The binder, a 126-residue nanobody, started out covering a short helix of ADP-ribosylation factor, together with the loop leading into it and the edge of a neighbouring strand. This surface mixed aromatic and aliphatic side chains with a few basic ones. The target is a small eukaryotic GTPase involved in membrane traffic.

Target sequence: MGLALTKIWRNLFGKKDMRILMVGLDAAGKTTILYKLKLGEVVTTIPTIGFNVETVEYKNISFTVWDVGGQDKIRPLWRHYYSNTDGLIFVVDSNDRERINDARDELARMLSEDELRDAALLVFANKQDLPNAMSATDVTEKLQLSNIRNRHWYIQSTCATSGDGLYEGLDWLSRTLASKSSS

Starting nanobody: QVQLQESGGGLVAAGGSLRLSCAASGNTFNINVMGWYRQAPGKERELVASISSSGSTYYADSVKGRFTISRDNAKNTVYLAMASLKPEDTAVYYCAALEHREIGGRIYPGRMKLYWGQGTQVTVSS

Predicted complex (target, then binder):
């Protein structure tokens, strides 16, 4: 059972279809977060036994999980899959100092895409349960989030395995997306 | 499984035009995005233009306004109309097709595969 997700999304029910893209380097915790977000139910129009569950649909909302590290020649073509994205969740491993600059570069690349320019940004500083993890403040600095202009963004410390922080981050995202739909 | 056949390359004077085409054959059911890359001597292969089955397009900044990508989904064929060609456009041009796996309406990015054609030479003389 996903904790409180139905309550969070209630503010978005009955609005236009909402697309949320969850991205990050491999091993950042995206699969664990997706598992926690399934609400204890799989919302699909066609039952399948998926080997990689990349999209979870719930009413007018779809979650798509996307690895941003990978083949350099395929990456430029990913933009054809970003259209109509309302929210972007960027998951970062707060304990992976060796790859935080790679994460920054991938985030910057995604934020420069025209297809994502209107998307609200939620950053999950994940793996905060580890004793040497960077703080949310450290992650904000390393990802250069304070340089972001003309975009709603928020950073939330999370531990995906326990679920800590997920509700708070998603609550911010849902409220932000609801206020934008007034346009 | 997917074969790509390019045609249309050649030698052209600066300011001239060429039209490249690329037909995909074989198991093309899951080919959504097609495009053109180019590789100049000593340079890495770079994306020039791409197009999805729904008609969404992308162009590299260096070719915007001069190149037009188009697609015939029934023939699984993609075209690159190149106008106002410059010597810096000289390169081997490669057709590419991106295969994704869709199960129950879901796309699995980790199972995407990029197929390449053999390349066609475009040379723009000054």
């Amino acid at each position: 059972m996903g904790l409180a997700l139905t309550k969070i999304w209630r503010n978005l029910f009955g609005k236009k279809d909402m697309r949320i893209l969850m991205v990050g380097l491999d091993a950042a915790g995206k699969t664990t977060i997706l598992y926690k977000l399934k609400l204890g139910e799989v919302v699909t129009t066609i039952p399948t036994i998926g080997f990689n569950v990349e999209t979870v649909e719930y009413k007018n909302i779809s979650f798509t999980v996307w690895d941003v590290g990978g083949q350099d020649k395929i990456r430029p073509l990913w933009r054809h899959y970003y259209s109509n994205t309302d929210g972007l969740i960027f998951v970062v491993d707060s304990n992976d100092r060796e790859r935080i600059n790679d994460a920054r570069d991938e985030l910057a690349r995604m934020l420069s895409e025209d297809e994502l320019r209107d998307a609200a940004l939620l950053v999950f500083a994940n793996k905060q349960d580890l004793p040497n993890a960077m703080s949310a403040t450290d992650v904000t600095e390393k990802l250069q989030l304070s340089n972001i202009r003309n975009r709603h963004w928020y950073i939330q410390s999370t531990c995906a395995t326990s679920g800590d922080g997920l509700y708070e981050g998603l609550d911010w995202l849902s409220r932000t997306l609801a206020s934008k739909s007034s346009s | 499984q997917v074969q790509l056949q390019e045609s249309g390359g050649g030698l052209v004077a600066a300011g001239g035009s060429l039209r490249l085409s690329c037909a995909a054959s074989g198991n093309t059911f899951n080919i959504n995005v097609m495009g053109w890359y180019r590789q100049a001597p000593g340079k890495e292969r770079e994306l020039v233009a791409s197009i999805s089955s729904s008609g969404s397009t992308y162009y590299a900044d260096s070719v915007k306004g001069r190149f037009t990508i188009s697609r015939d989904n029934a023939k699984n064929t993609v075209y690159l109309a190149m106008a106002s060609l410059k010597p810096e456009d000289t390169a081997v041009y490669y057709c590419a097709a991106l295969e994704h796996r869709e199960i129950g309406g879901r796309i699995y990015p980790g199972r995407m595969k990029l197929y390449w054609g053999q390349g066609t030479q475009v040379t723009v003389s000054s």

Every structure and binding outcome here came from computation, and none from experiment. Residues were numbered sequentially along each chain, without an antibody numbering scheme. Each mutant was made from, and compared with, the reference: the best design up to that point.

The first mutant carried I103H and L114M, both in CDR3. Ile103 had no consistent contact, while Leu114 lay against the target's Lys73 and Ile74. Relative to the reference, the mutant was predicted to bind about the same, and it was not kept. In a shifted pose, His103 remained free and Met114 touched the target's Ile74 and Leu77. Methionine, flexible and similar to leucine in size, apparently traded one nonpolar contact for another.

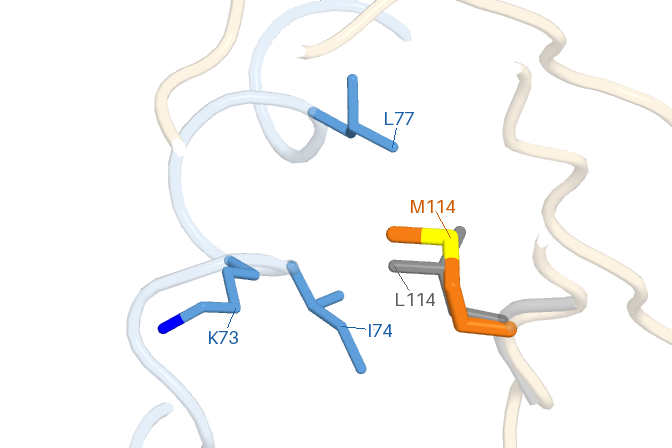
L114M near the target's Lys73, Ile74 and Leu77, with the old binder overlaid on the new pose, the old side chain gray, the new one orange and target residues blue. The close-ups each come from a single predicted structure, whose polar contacts are dashed; a bond that most other predictions lack is treated as absent in the text.

S50N, I51W and Y58D all fell in CDR2. Ser50 had hydrogen-bonded to the target's His80, Ile51 had grazed that histidine, and Tyr58 had rested on the target's Arg79. The mutations were predicted to make the binder less potent, and were dropped. No reliable pose emerged. Aspartate might have complemented the arginine's charge, but it lacked tyrosine's reach and flat face.

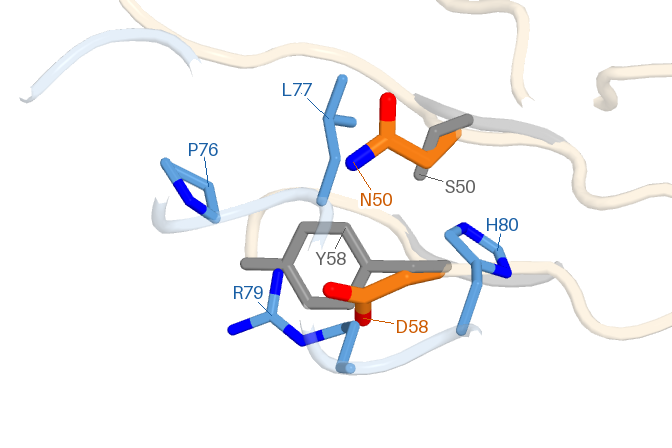
Y58D and S50N overlaid on the reference pose, near the target's Leu77, Arg79 and His80.

S50A was combined with I107T and Y108D in CDR3. Besides Ser50's bond to His80, the old residues had supplied Ile107's contact with the target's Tyr81 and Tyr108's faint touch on its Phe51, Asn52 and Val53. The computed verdict was that binding worsened, so the reference stayed. The mutant could not be placed with confidence. Alanine removed the hydroxyl that bonded to His80, a plausible cost, though the CDR3 mutations may have contributed.

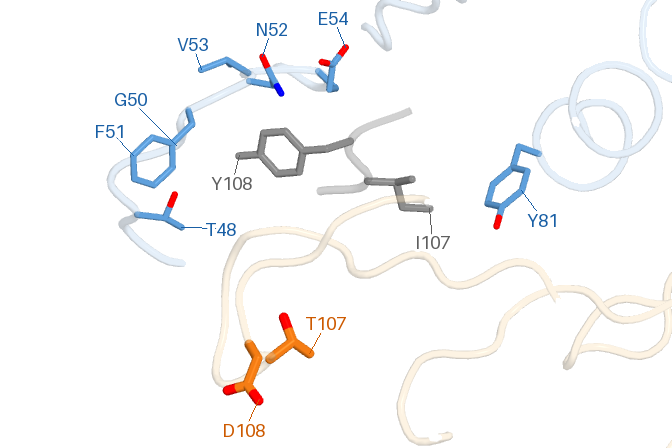
I107T and Y108D overlaid on the reference pose, near the target's Phe51, Asn52, Val53 and Tyr81.

S50A was also paired with Y58K, replacing the binder residues that met the target's His80 and Arg79. Checked in silico, this looked like a downgrade and was discarded. Its binding mode was unresolved. On top of the missing hydroxyl, lysine would have put a positive charge beside the arginine where an aromatic ring had been.

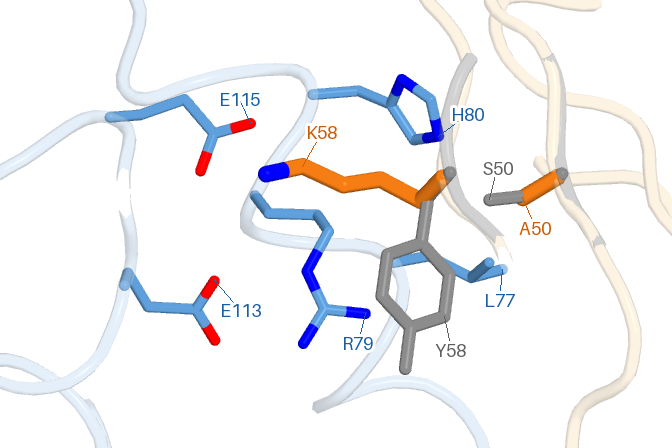
Y58K and S50A overlaid on the reference pose, near the target's Arg79, His80 and Glu115.

I103L and L114V changed the free Ile103 and the leucine lying on the target's Lys73 and Ile74. The result was expected to be a poorer binder than the reference, and was set aside. The model found no convincing complex. Valine, shorter and branched close to the backbone, may have failed to reach a surface that leucine and methionine both could.

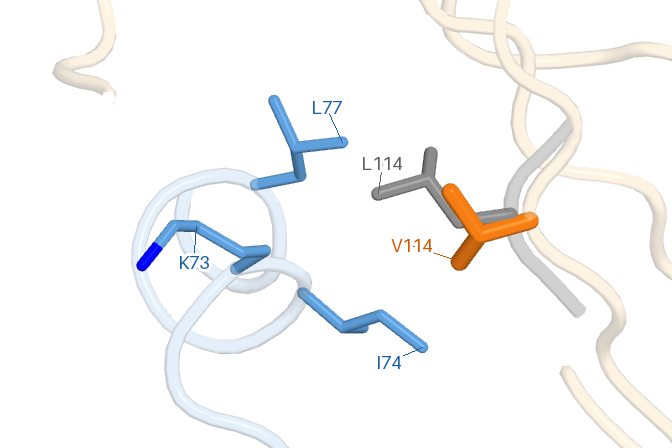
L114V overlaid on the reference pose, near the target's Lys73, Ile74 and Leu77.

S50H came with R106Q in CDR3. Ser50 had bonded to the target's His80, and Arg106 had only skimmed its Val42, Thr44, Val53 and Thr55. Modelled against the target, the mutant showed a loss in affinity and was not retained. Its pose was uncertain. Histidine can hydrogen-bond, but its ring may have been too large for the serine's place.

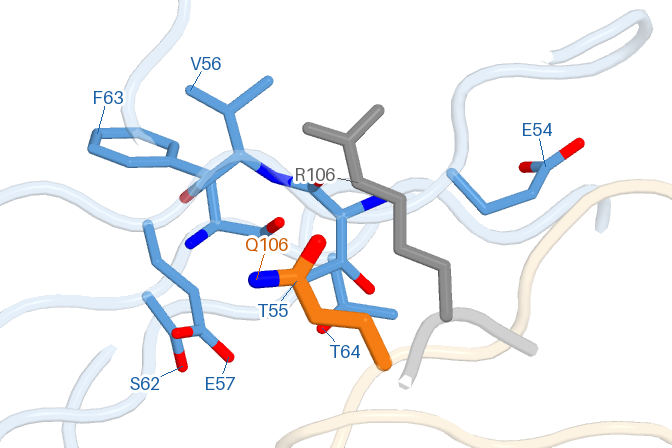
R106Q overlaid on the reference pose, near the target's Glu54, Thr55, Val56 and Phe63.

L98F and L114Q replaced two CDR3 leucines. Leu98 had sat on the target's Ile74 and Leu77, and Leu114 on its Lys73 and Ile74. This mutant was predicted to bind worse than the reference, which was unchanged. No dependable structure resulted. A rigid ring and a polar amide could each have disturbed the aliphatic fit around Ile74.

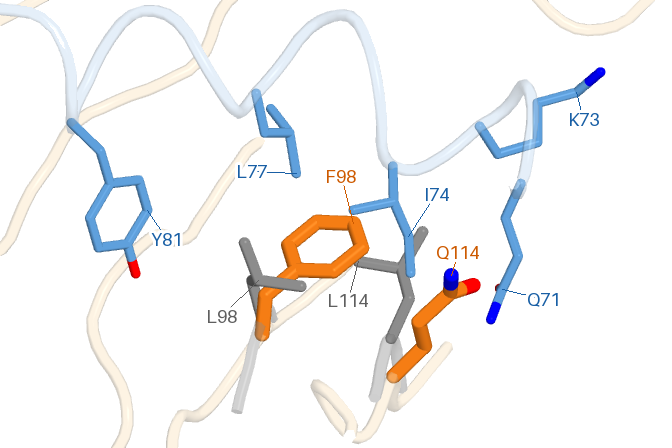
L114Q and L98F overlaid on the reference pose, near the target's Lys73, Ile74 and Leu77.

H100D, R111Y and L114K were made together in CDR3. His100 had hydrogen-bonded to the target's Tyr81, Arg111 had brushed its Phe51, and Leu114 had covered Lys73 and Ile74. The set was expected to render the binder less potent and was not adopted. The complex could not be modelled confidently. Lys114 might have been repelled by the target's Lys73, and Asp100 might have fallen short of Tyr81.

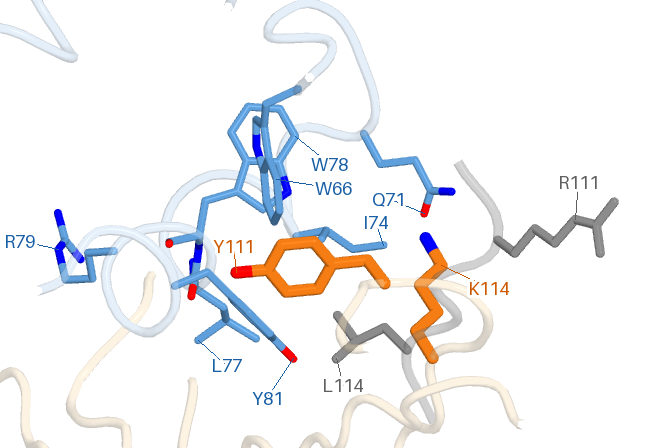
R111Y and L114K overlaid on the reference pose, near the target's Trp66, Ile74, Leu77 and Tyr81.

S50V and Y58V put valines at the CDR2 positions facing the target's His80 and Arg79. Predicted binding worsened, and the reference held. Again there was no trustworthy pose. Valine offered neither serine's hydroxyl nor tyrosine's broad ring, suggesting that nonpolar character alone was insufficient here.

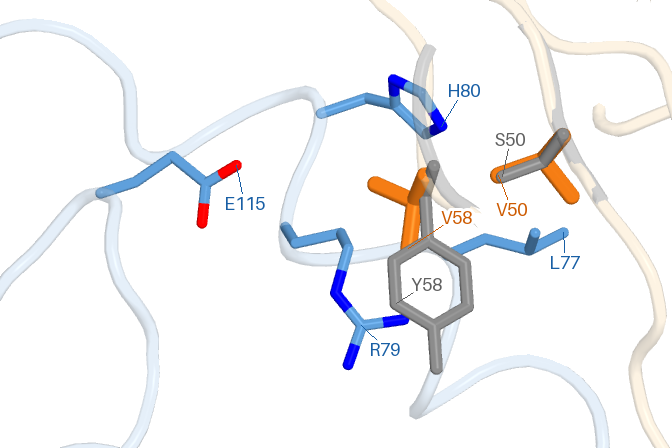
S50V and Y58V overlaid on the reference pose, near the target's Arg79, His80 and Glu115.

V33I in CDR1 was paired with S52D in CDR2. Val33 had nestled among the target's Leu77, His80 and Tyr81, and Ser52 had touched His80 without a hydrogen bond. In silico this looked like an upgrade, and the mutant became the reference. Ile33 kept the same neighbours, while Asp52 added a hydrogen bond to His80. The pose shifted, letting the binder's Tyr58 touch His80 and its framework Glu44 form a salt bridge with the target's Lys73. Fuller packing by isoleucine and the carboxylate's pairing with histidine could both have helped, but neither mutation was tested alone.

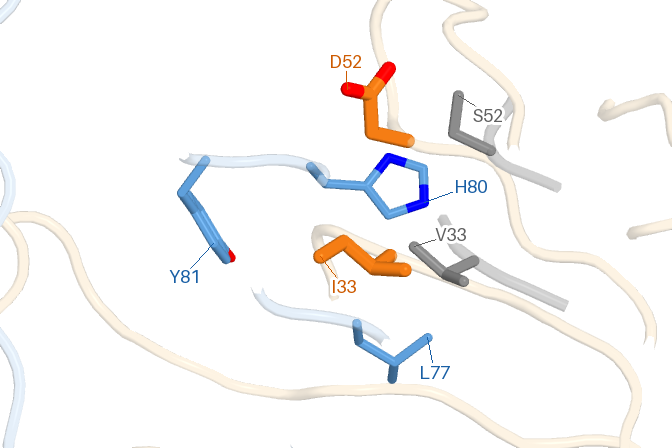
V33I and S52D beside the target's Leu77, His80 and Tyr81.

I107H and Y108F followed in CDR3. In the new reference, Ile107 touched the target's Thr64 and Tyr81, and Tyr108 just reached its Val65. The mutant was computed to be on par with the reference and was not carried forward. With a shift in pose, His107 kept Thr64 but left Tyr81, and Phe108 settled on the target's Leu34 and Leu39. The new hydrophobic contact may have offset the lost one.

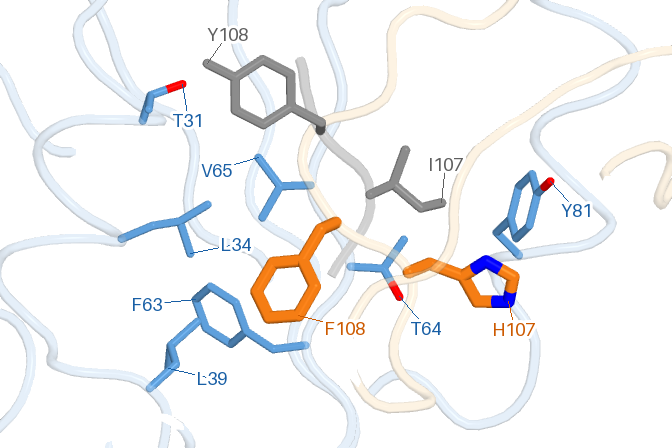
I107H and Y108F near the target's Leu34, Leu39, Thr64 and Tyr81.

Y58W and G110W introduced two tryptophans. Tyr58 had hydrogen-bonded to the backbone of the target's Arg79 and lain against Arg79, His80 and Glu115, while Gly110 in CDR3 had grazed its Asp67. The mutant showed a large loss in computed affinity and was rejected. No credible pose was found. Trp58 lacked the tyrosine hydroxyl, and a bulky residue in place of glycine could have distorted the loop.

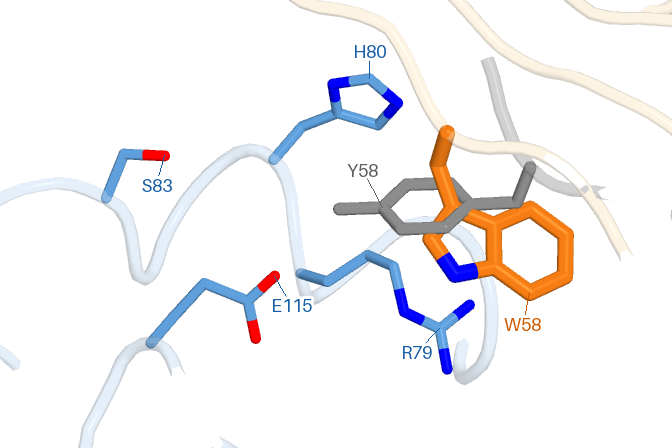
Y58W near the target's Arg79, His80 and Glu115.

L98F and L114F made both leucines around the target's Ile74 aromatic. Leu98 had also touched the target's Leu77, and Leu114 its Lys73. Relative to the reference, the mutant was predicted to bind far worse, and it was dropped. Its placement was unreliable. Since hydrophobic character was preserved, size and shape seemed the likelier problem.

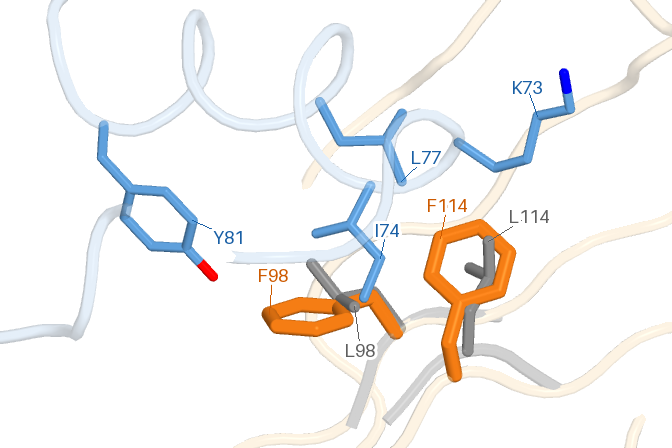
L114F and L98F overlaid on the reference pose, near the target's Lys73, Ile74 and Leu77.

D52V, R106N and I107V were tried together. Asp52 had bonded to the target's His80, Arg106 had leaned on its Phe63, and Ile107 had met Thr64 and Tyr81. The mutations were predicted to reduce potency and were not kept. In a shifted pose, Val52 touched His80 without a hydrogen bond, and Val107 retained only Tyr81. The binder's Tyr58 left His80 but gained a hydrogen bond to Arg79. Asn106 still met Phe63, and both it and Tyr108 reached the target's Leu34. The looser hold on His80 may have outweighed these gains.

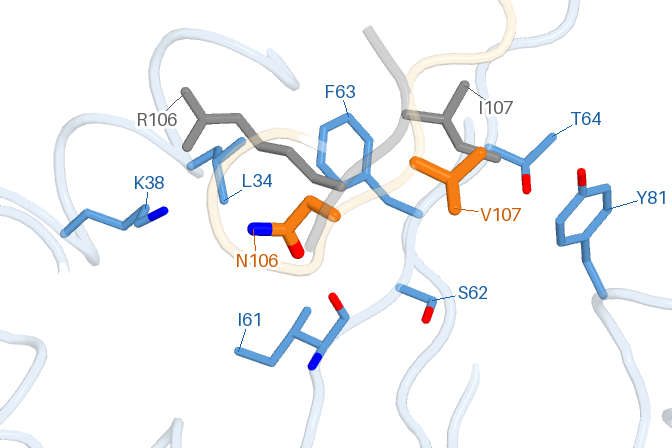
R106N and I107V near the target's Leu34, Phe63, Thr64 and Tyr81.

I33T was combined with G104A. Ile33 had sat among the target's Leu77, His80 and Tyr81, whereas Gly104 in CDR3 had no lasting contact. By the computed verdict, binding worsened greatly, and the reference stood. The model could not settle on a pose. Threonine would have put a hydroxyl in a largely nonpolar site, although alanine might also have restricted the loop.

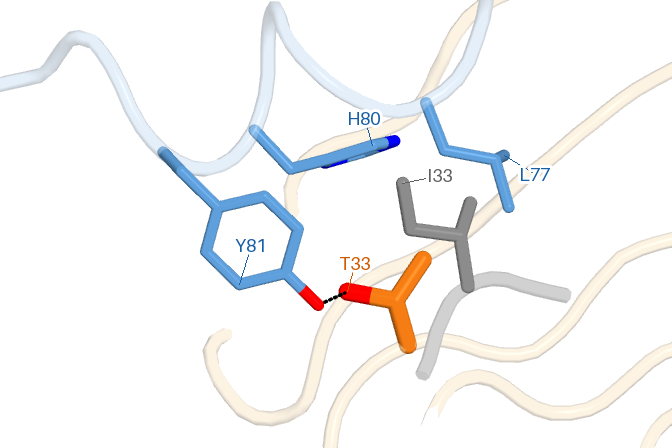
I33T beside the target's Leu77, His80 and Tyr81.

I51T, R106D and I107H spanned CDR2 and CDR3. Ile51 had been at the fringe of the target's His80, Arg106 on its Phe63, and Ile107 on its Thr64 and Tyr81. Checked in silico, the set looked like an upgrade and became the reference. The binder adopted a different pose, in which Thr51 still only grazed His80 and neither Asp106 nor His107 held a stable contact. These contacts did not explain the gain, which may have come from rearranging CDR3.

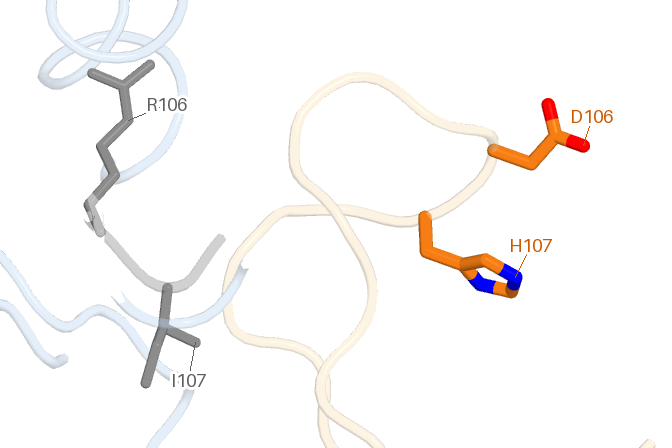
I107H and R106D, with the old binder overlaid on the new pose and no target residue close enough to draw.

F29V and N30Y altered CDR1. Both old residues had lightly touched the target's Gly50 and Phe51, and Asn30 also its Val53. The mutant was expected to be a better binder than the reference, and replaced it. Val29 only brushed the target's Asn52, but Tyr30 lay against its Glu54. As the pose shifted, the binder's Met34 and Arg71 met the target's Phe51, and its Arg101 formed a salt bridge with Glu54. The pair may have let the binder settle closer to this target loop, with neither mutation separable as the cause.

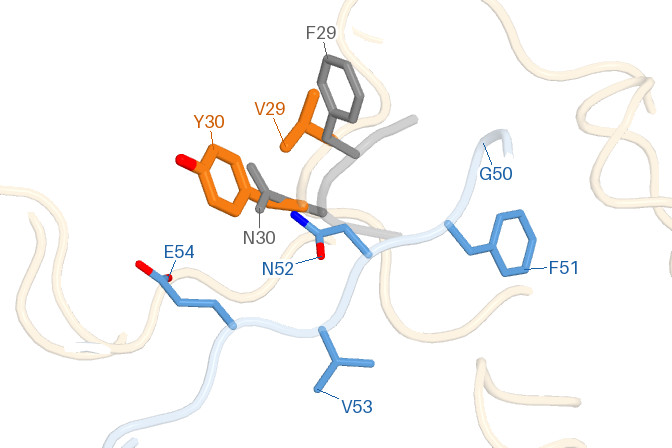
F29V and N30Y near the target's Gly50, Phe51, Asn52, Val53 and Glu54.

That mutant was the best design overall, carrying F29V, N30Y, V33I, I51T, S52D, R106D and I107H. It was predicted to bind far better than the start, although its modelled interface was only moderately confident.

Final nanobody: QVQLQESGGGLVAAGGSLRLSCAASGNTVYINIMGWYRQAPGKERELVASTDSSGSTYYADSVKGRFTISRDNAKNTVYLAMASLKPEDTAVYYCAALEHREIGGDHYPGRMKLYWGQGTQVTVSS

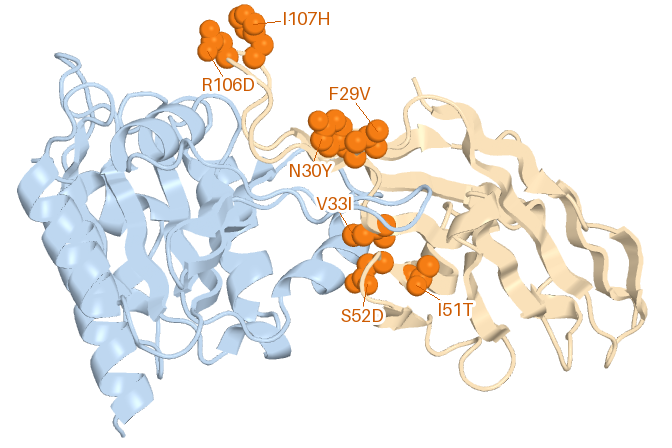
The final complex, with the target pale blue, the binder pale orange and side chains that differ from the start as orange spheres.

The predictions favored a close aliphatic fit on the target's Ile74, Leu77 and Tyr81, supplied by the binder's Ile33, Leu98, Met112 and Leu114, with methionine tolerated at 114. Around the target's His80 and Arg79, they favored a small hydroxyl at binder position 50, aspartate at 52 and tyrosine at 58. The binder's His100 hydrogen-bonded to Tyr81, and its Glu44 and Arg101 complemented the target's Lys73 and Glu54.

The final model also drew on the binder's Tyr30 against Glu54, its Met34 and Arg71 against Phe51, and its Ile103 against the target's Leu34, Val42 and Val56. Binder positions 106 and 107 did not need direct contacts.

The computed results argued against replacing the binder's Ser50 or Tyr58, and against phenylalanine at 98, threonine at 33, tryptophan at 110, and short, polar or aromatic residues at 114. Because every mutant combined mutations, each of these preferences remained an inference.